# Nanobody variants against bacterial 7-alpha-hydroxysteroid dehydrogenase

Target sequence: MLEGGGGRESPDQISVDTIERDFHLNVFAAWRLCQLVAPHMNKAGYGSIINISSMSSINKSPAMSGYASSKAALNHMVANLAHDFGPNIRINAVGPGAIRTAALEKVLKPEIEKRMLSHTPLQRLGEPEDIARAVLFFASPISSWISGQTLFVNGGGVQTLD

Starting nanobody, numbered sequentially along the chain: EVQLVESGGGVVQPGGSLRLSCAASGFTVSDAIMSWVRQAPGKGPEWVSSIHPLVDMTLYADSVKGRFTISRDNSKNTLYLQMNSLRPEDTALYYCAKEAFYGFSYLSYSSQGTLVTVSS

All structures and binding effects described here are computed predictions, not measurements.

## H to L at position 52, M to I at position 57

With these two swaps in the binder, predicted affinity decreases sharply, and the starting design remains the template. Binder H52 rests on target A29, while M57 lies against target H24, F28 and A29. The mutant has no reliable pose. Branched side chains may fit this helical surface poorly, but neither swap is tested alone.

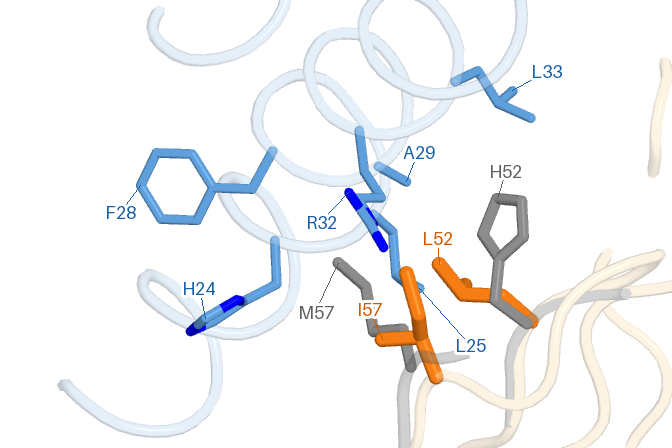
Binder swaps H to L at position 52 and M to I at position 57 are laid onto the template's pose, with old side chains gray, new ones orange, and target H24, F28, A29 and their neighbours blue. Here and below, any dashes link polar atoms that lie close in one sampled model; only those that persist from model to model count as bonds in the text.

## I to L at position 33, H to Y at position 52

Predicted affinity decreases steeply, and neither swap is kept. In the template, I33 meets target L25 and H52 meets target A29, whereas the mutant cannot be placed with confidence. Leucine moves a branch point and tyrosine adds bulk, so either could spoil a close fit.

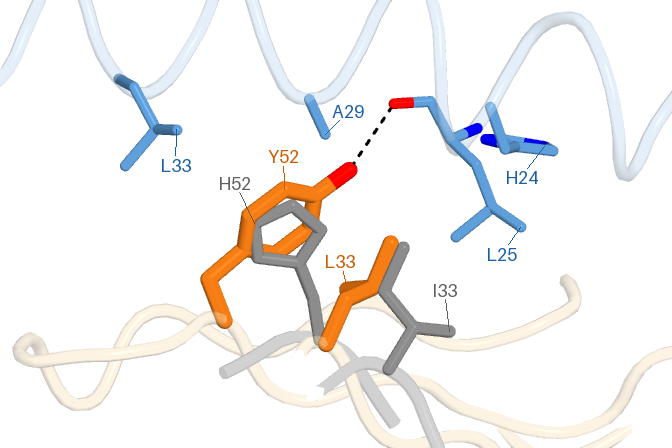
I to L at position 33 and H to Y at position 52, with target L25 and A29.

## F to L at position 101, L to Y at position 107

Predicted affinity increases, and this mutant becomes the template. Binder position 101 only grazes target I52 with either side chain. Binder L107 skims target L2, E3 and G4, while Y107 settles against E3. A broad ring with a polar tip may suit that loop better, although the two swaps cannot be judged separately.

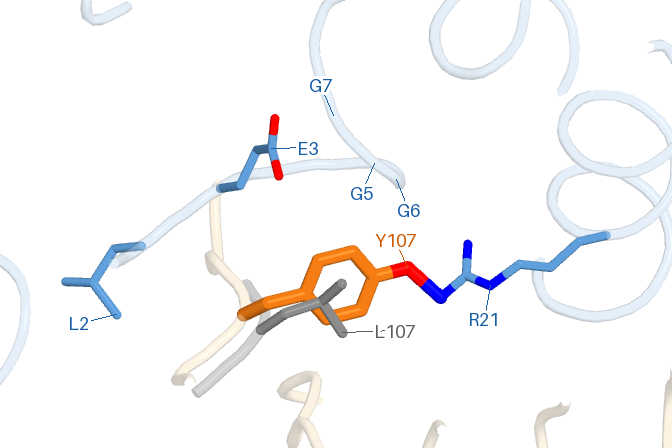
L to Y at position 107, with target L2, E3 and R21.

## V to M at position 55, Y to I at position 109

This pair brings a large decrease in predicted affinity and is dropped. The template's V55 nestles among target A29, R32 and L33, and its Y109 lies on target M1. No dependable pose emerges for the mutant. Methionine may be too long for the valine's niche, or the missing ring may matter.

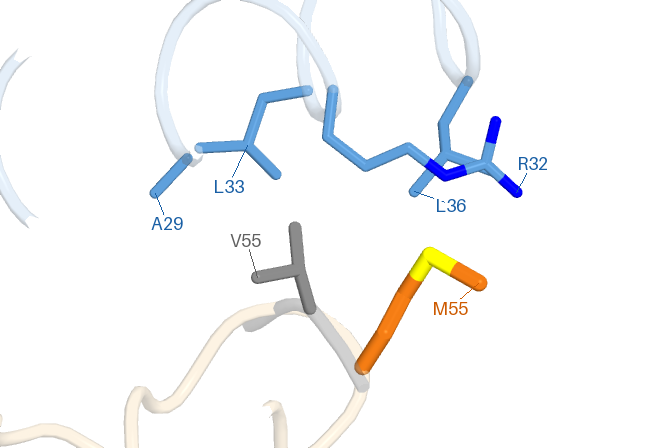
V to M at position 55, laid onto the template's pose beside target A29, R32 and L33.

## M to L at position 57, Y to W at position 106

Predicted affinity decreases, so the template stands. Where binder M57 covers target H24, F28 and A29, leucine only brushes H24 and A29. Binder W106 keeps the tyrosine's contact with target G4 but not with E3, and binder L59 loses target R21. New contacts from binder P45, Y102 and F104 to target L2, P128 and L161, respectively, apparently do not make up for the looser helix packing.

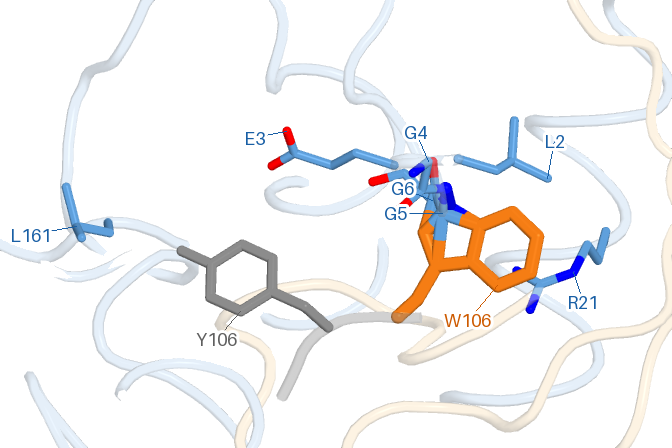
Y to W at position 106, with target E3, G4 and nearby residues.

## M to L at position 57, T to K at position 58, Y to I at position 107

Together these swaps greatly decrease predicted affinity, and none is retained. They replace binder M57 on the target helix and binder Y107 on target E3, and add a charge at a position with no stable target contact. Leucine at 57 is again a suspect, but the mutant's pose is too uncertain to show a cause.

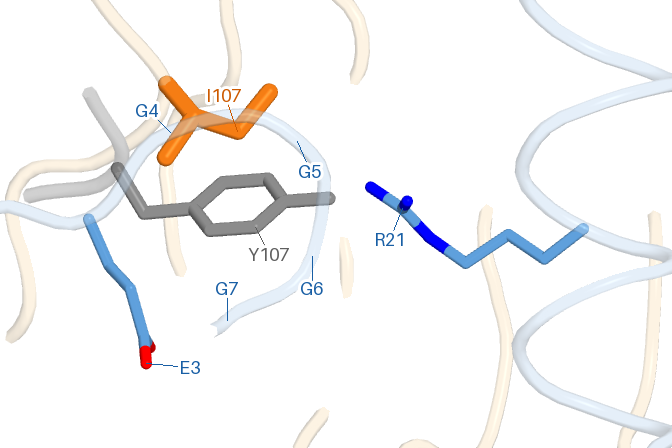
Y to I at position 107, overlaid on the template's pose near target E3, G4 and R21.

## Y to R at position 102, Y to F at position 109

The result is a decrease in predicted affinity, leaving the template unchanged. Binder Y102 lies against target I52 and I99, whereas arginine only just reaches target Y67. A charged side chain is plausibly a poor partner for those isoleucines. Binder position 109 also changes partners, from target M1 to L2 and G4, and may contribute.

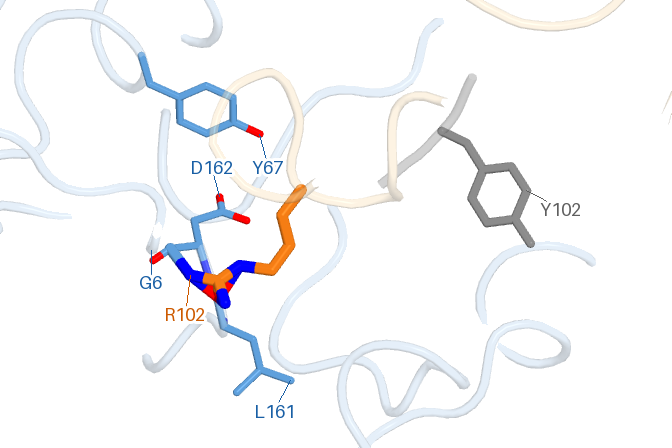
Y to R at position 102, with the template laid onto the mutant's pose near target Y67, L161 and D162.

## I to T at position 33, L to H at position 59

Predicted affinity decreases heavily, and the mutant is set aside. Binder I33 and L59 both touch target L25, and L59 also meets target R21 and H24. The mutant lacks a trustworthy pose, but both swaps add polarity around a leucine, which probably prefers hydrocarbon neighbours.

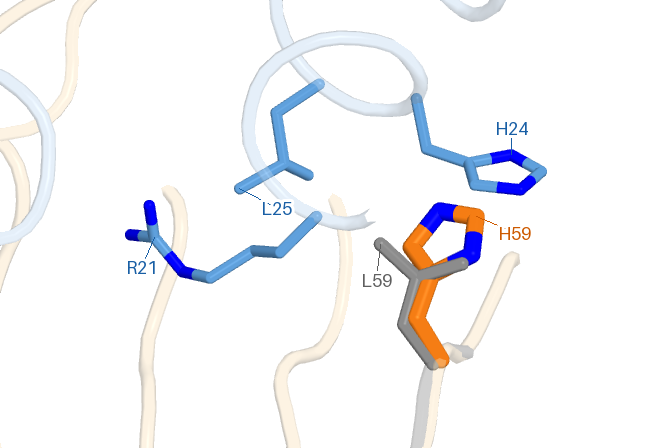
L to H at position 59, placed on the template's pose with target R21, H24 and L25.

## L to D at position 59, L to M at position 101

A steep decrease in predicted affinity rules this mutant out, and its placement is uncertain. Binder L101 hardly reaches target I52, so suspicion falls more on the loss of L59 from target R21, H24 and L25. Aspartate might pair with the arginine, but it is costly to bury and offers little nonpolar surface.

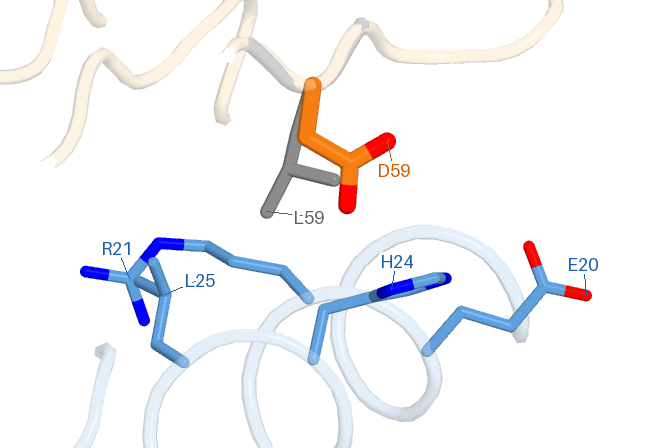
L to D at position 59, laid onto the template's pose with target E20, R21, H24 and L25.

## S to P at position 105, Y to P at position 106, S to E at position 108

Here predicted affinity increases, and all three swaps enter the template. The binder's serines only skim the target's first three residues. In the mutant the pose shifts, and binder P105 and E108 both rest on target A103. Position 106 moves from target E3 and G4 to G6 and G7, and binder Y109 gains target A102. Prolines restrict the backbone and may hold this loop in a useful shape, though no swap is isolated.

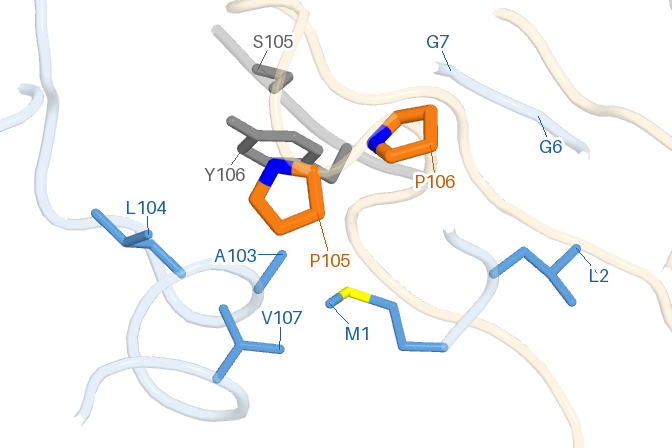
S to P at position 105 and Y to P at position 106, with target G6, G7, A103 and L104.

## I to G at position 33, S to F at position 50, F to K at position 104

Predicted affinity decreases sharply, with no credible pose, and the template is unchanged. Glycine removes the side chain that meets target L25. Phenylalanine adds a large ring where binder S50 lightly touches target R21 and L25, and lysine puts a charge where binder F104 grazes target L104. Any of these could be responsible.

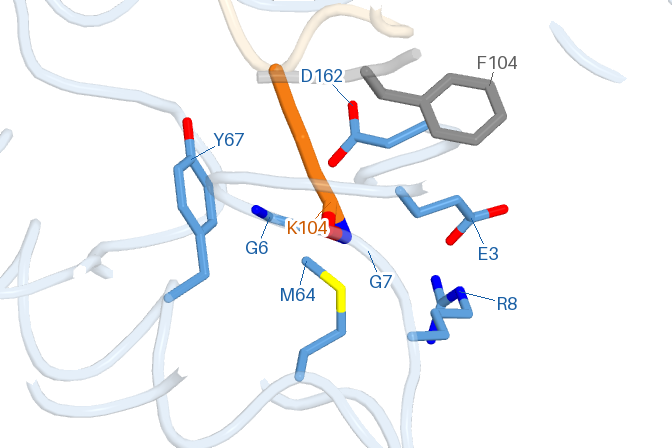
F to K at position 104, with target E3, M64, Y67 and D162.

## H to T at position 52, M to F at position 57

This mutant shows a large decrease in predicted affinity and is discarded. Binder H52 sits on target A29, but the shorter threonine only brushes L25 and A29. Binder F57 keeps target A29 while giving up the methionine's H24 and F28. Binder L54 and V55 also lose target L33 and R32, respectively, suggesting that the whole loop sits less snugly.

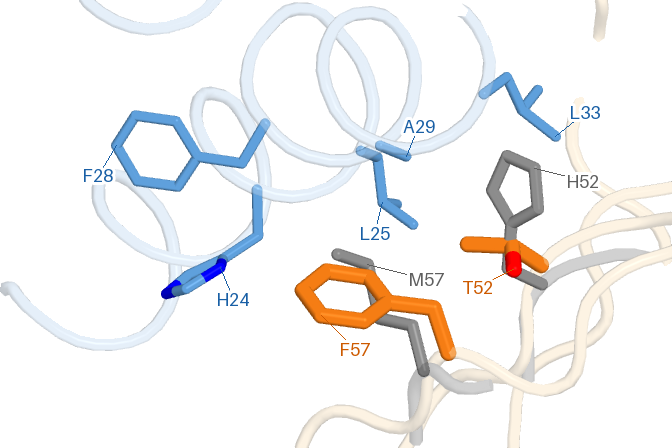
H to T at position 52 and M to F at position 57, with target H24, F28 and A29.

## S to I at position 50, E to D at position 108

An increase in predicted affinity makes this mutant the template. Binder I50 presses against target R21 and L25, which serine scarcely reaches. The pose shifts, and binder W47 gains packing and a hydrogen bond with target T18. Meanwhile D108 touches target A103 more lightly than glutamate does, and binder P106 and Y109 lose target G6 and A102. Filling the space beside the helix is the likelier explanation, though the swaps come together.

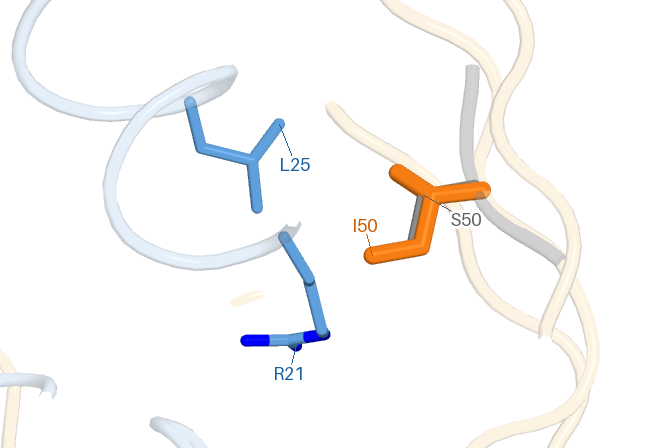
S to I at position 50, with target R21 and L25.

## V to F at position 55, L to V at position 101

Predicted affinity decreases greatly, so both swaps are left behind. Binder V55 fits against target R32 and L33, while L101 has only a glancing contact with target I52. The mutant cannot be positioned reliably. As with methionine, a side chain larger than valine may crowd position 55.

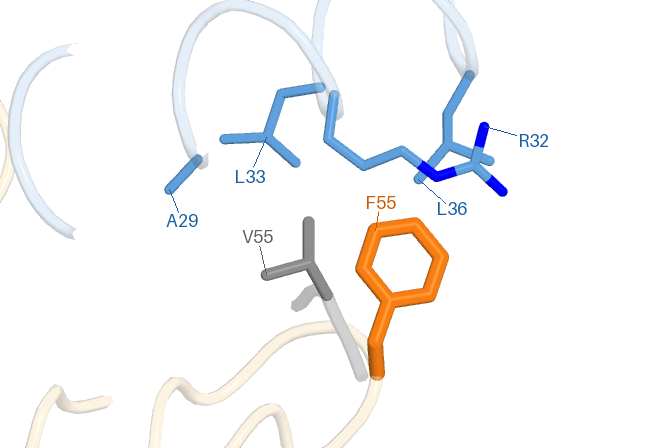
V to F at position 55, overlaid on the template's pose with target R32, L33 and L36.

## M to Y at position 57, L to F at position 59

With these two rings, predicted affinity decreases steeply, and the template stays. Binder Y57 keeps target A29 and trades packing on target H24 for a hydrogen bond. Binder F59 keeps target H24 but loses R21 and L25. Although binder V55 gains target L36, W47 loses both its packing and its hydrogen bond with target T18. The rings may keep the binder from seating along the helix.

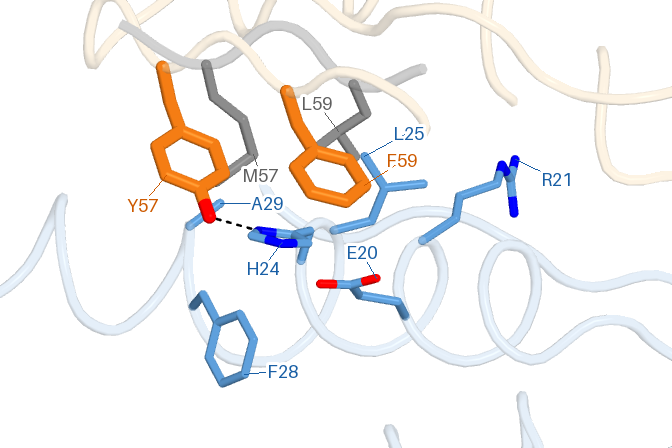
M to Y at position 57 and L to F at position 59, with target R21, H24, L25 and A29.

## M to S at position 57, D to G at position 108

The decrease in predicted affinity is large, and neither swap carries forward. Serine is probably too short and polar to replace binder M57 on target H24 and A29. Binder D108 only skims target A103, but glycine could loosen its loop. Without a dependable pose, both explanations stay open.

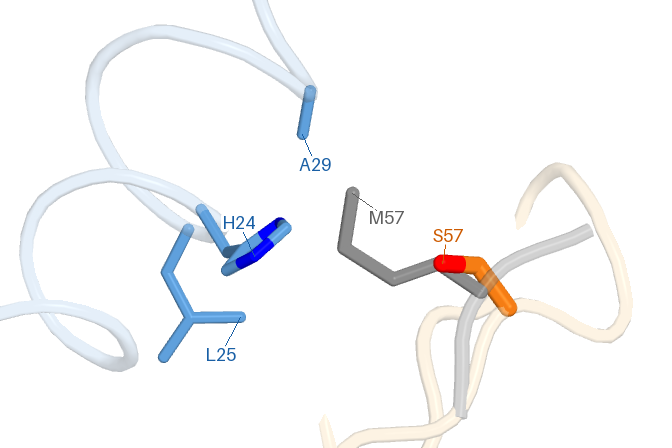
M to S at position 57, placed on the template's pose with target H24, L25 and A29.

## H to W at position 52, Y to W at position 107

Predicted affinity decreases sharply, and the template is retained. Binder W52 adds target L25 to the histidine's contact with A29, and W107 lies on target G4 and G5 where tyrosine grazes A103. The pose shifts, however: binder M57 gains target R32, while W47 loses target D17 and T18, including the hydrogen bond. The extra bulk seems to win local contacts at the expense of the wider fit.

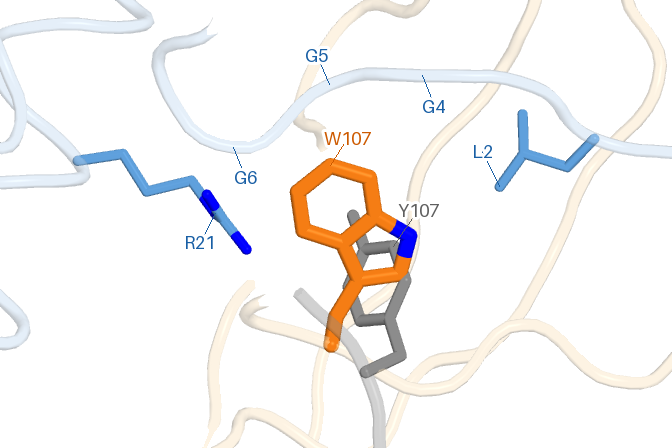
Y to W at position 107, with target G4, G5 and R21.

## The resulting design and what the target favors

The best design is the template formed by S to I at position 50 and E to D at position 108: EVQLVESGGGVVQPGGSLRLSCAASGFTVSDAIMSWVRQAPGKGPEWVSIIHPLVDMTLYADSVKGRFTISRDNSKNTLYLQMNSLRPEDTALYYCAKEALYGFPPYDYSSQGTLVTVSS

It differs from the start by carrying I50, L101, P105, P106, Y107 and D108. Its predicted affinity is far higher, and its interface is modelled with confidence.

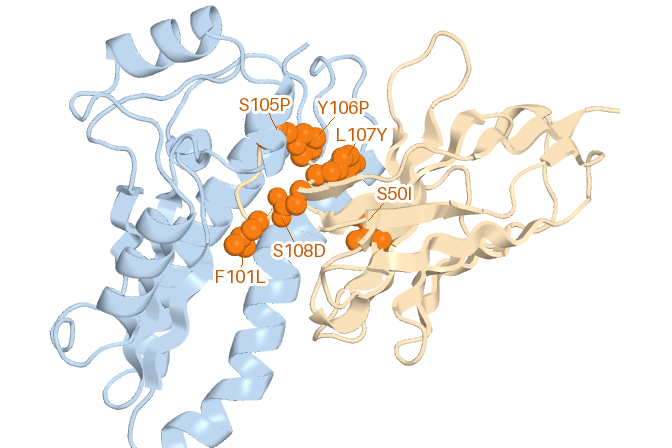
The final complex, with the target pale blue, the binder pale orange and side chains that differ from the start as orange spheres.

The predictions favor a closely fitted, mostly nonpolar surface along the target's helical stretch from D17 to L33. Binder I33, I50 and L59 surround target L25 with medium-sized aliphatic side chains. Binder W47 lies on target D17, T18 and R21 and hydrogen bonds to T18. Binder E99 forms a salt bridge with target R21, and binder D62 makes a backbone hydrogen bond to target D17 despite their like charges. Further along, binder H52 and the flexible M57 cover target A29, with M57 also reaching H24, while L54 and the compact V55 meet target L33. Binder W47, L54, D62 and E99 are never varied, so their roles rest on contacts alone.

The binder's long loop is more open to change. Its favored form has an aromatic Y102 against target P96, I99, T101 and I131, and an aromatic F104 against target L2, L104 and L161. Prolines follow, with P105 on target A103 and L104 and P106 on target G4.

The predictions argue against polar residues at binder positions 33 and 59, greater bulk at 55 and 59, and positive charge at 102 and 104. Every mutant that replaces binder I33, H52, V55, M57 or L59 has lower predicted affinity, although each carries more than one swap. The favored course is to preserve those side chains and fill the gaps beside them with moderately sized aliphatic residues rather than large rings.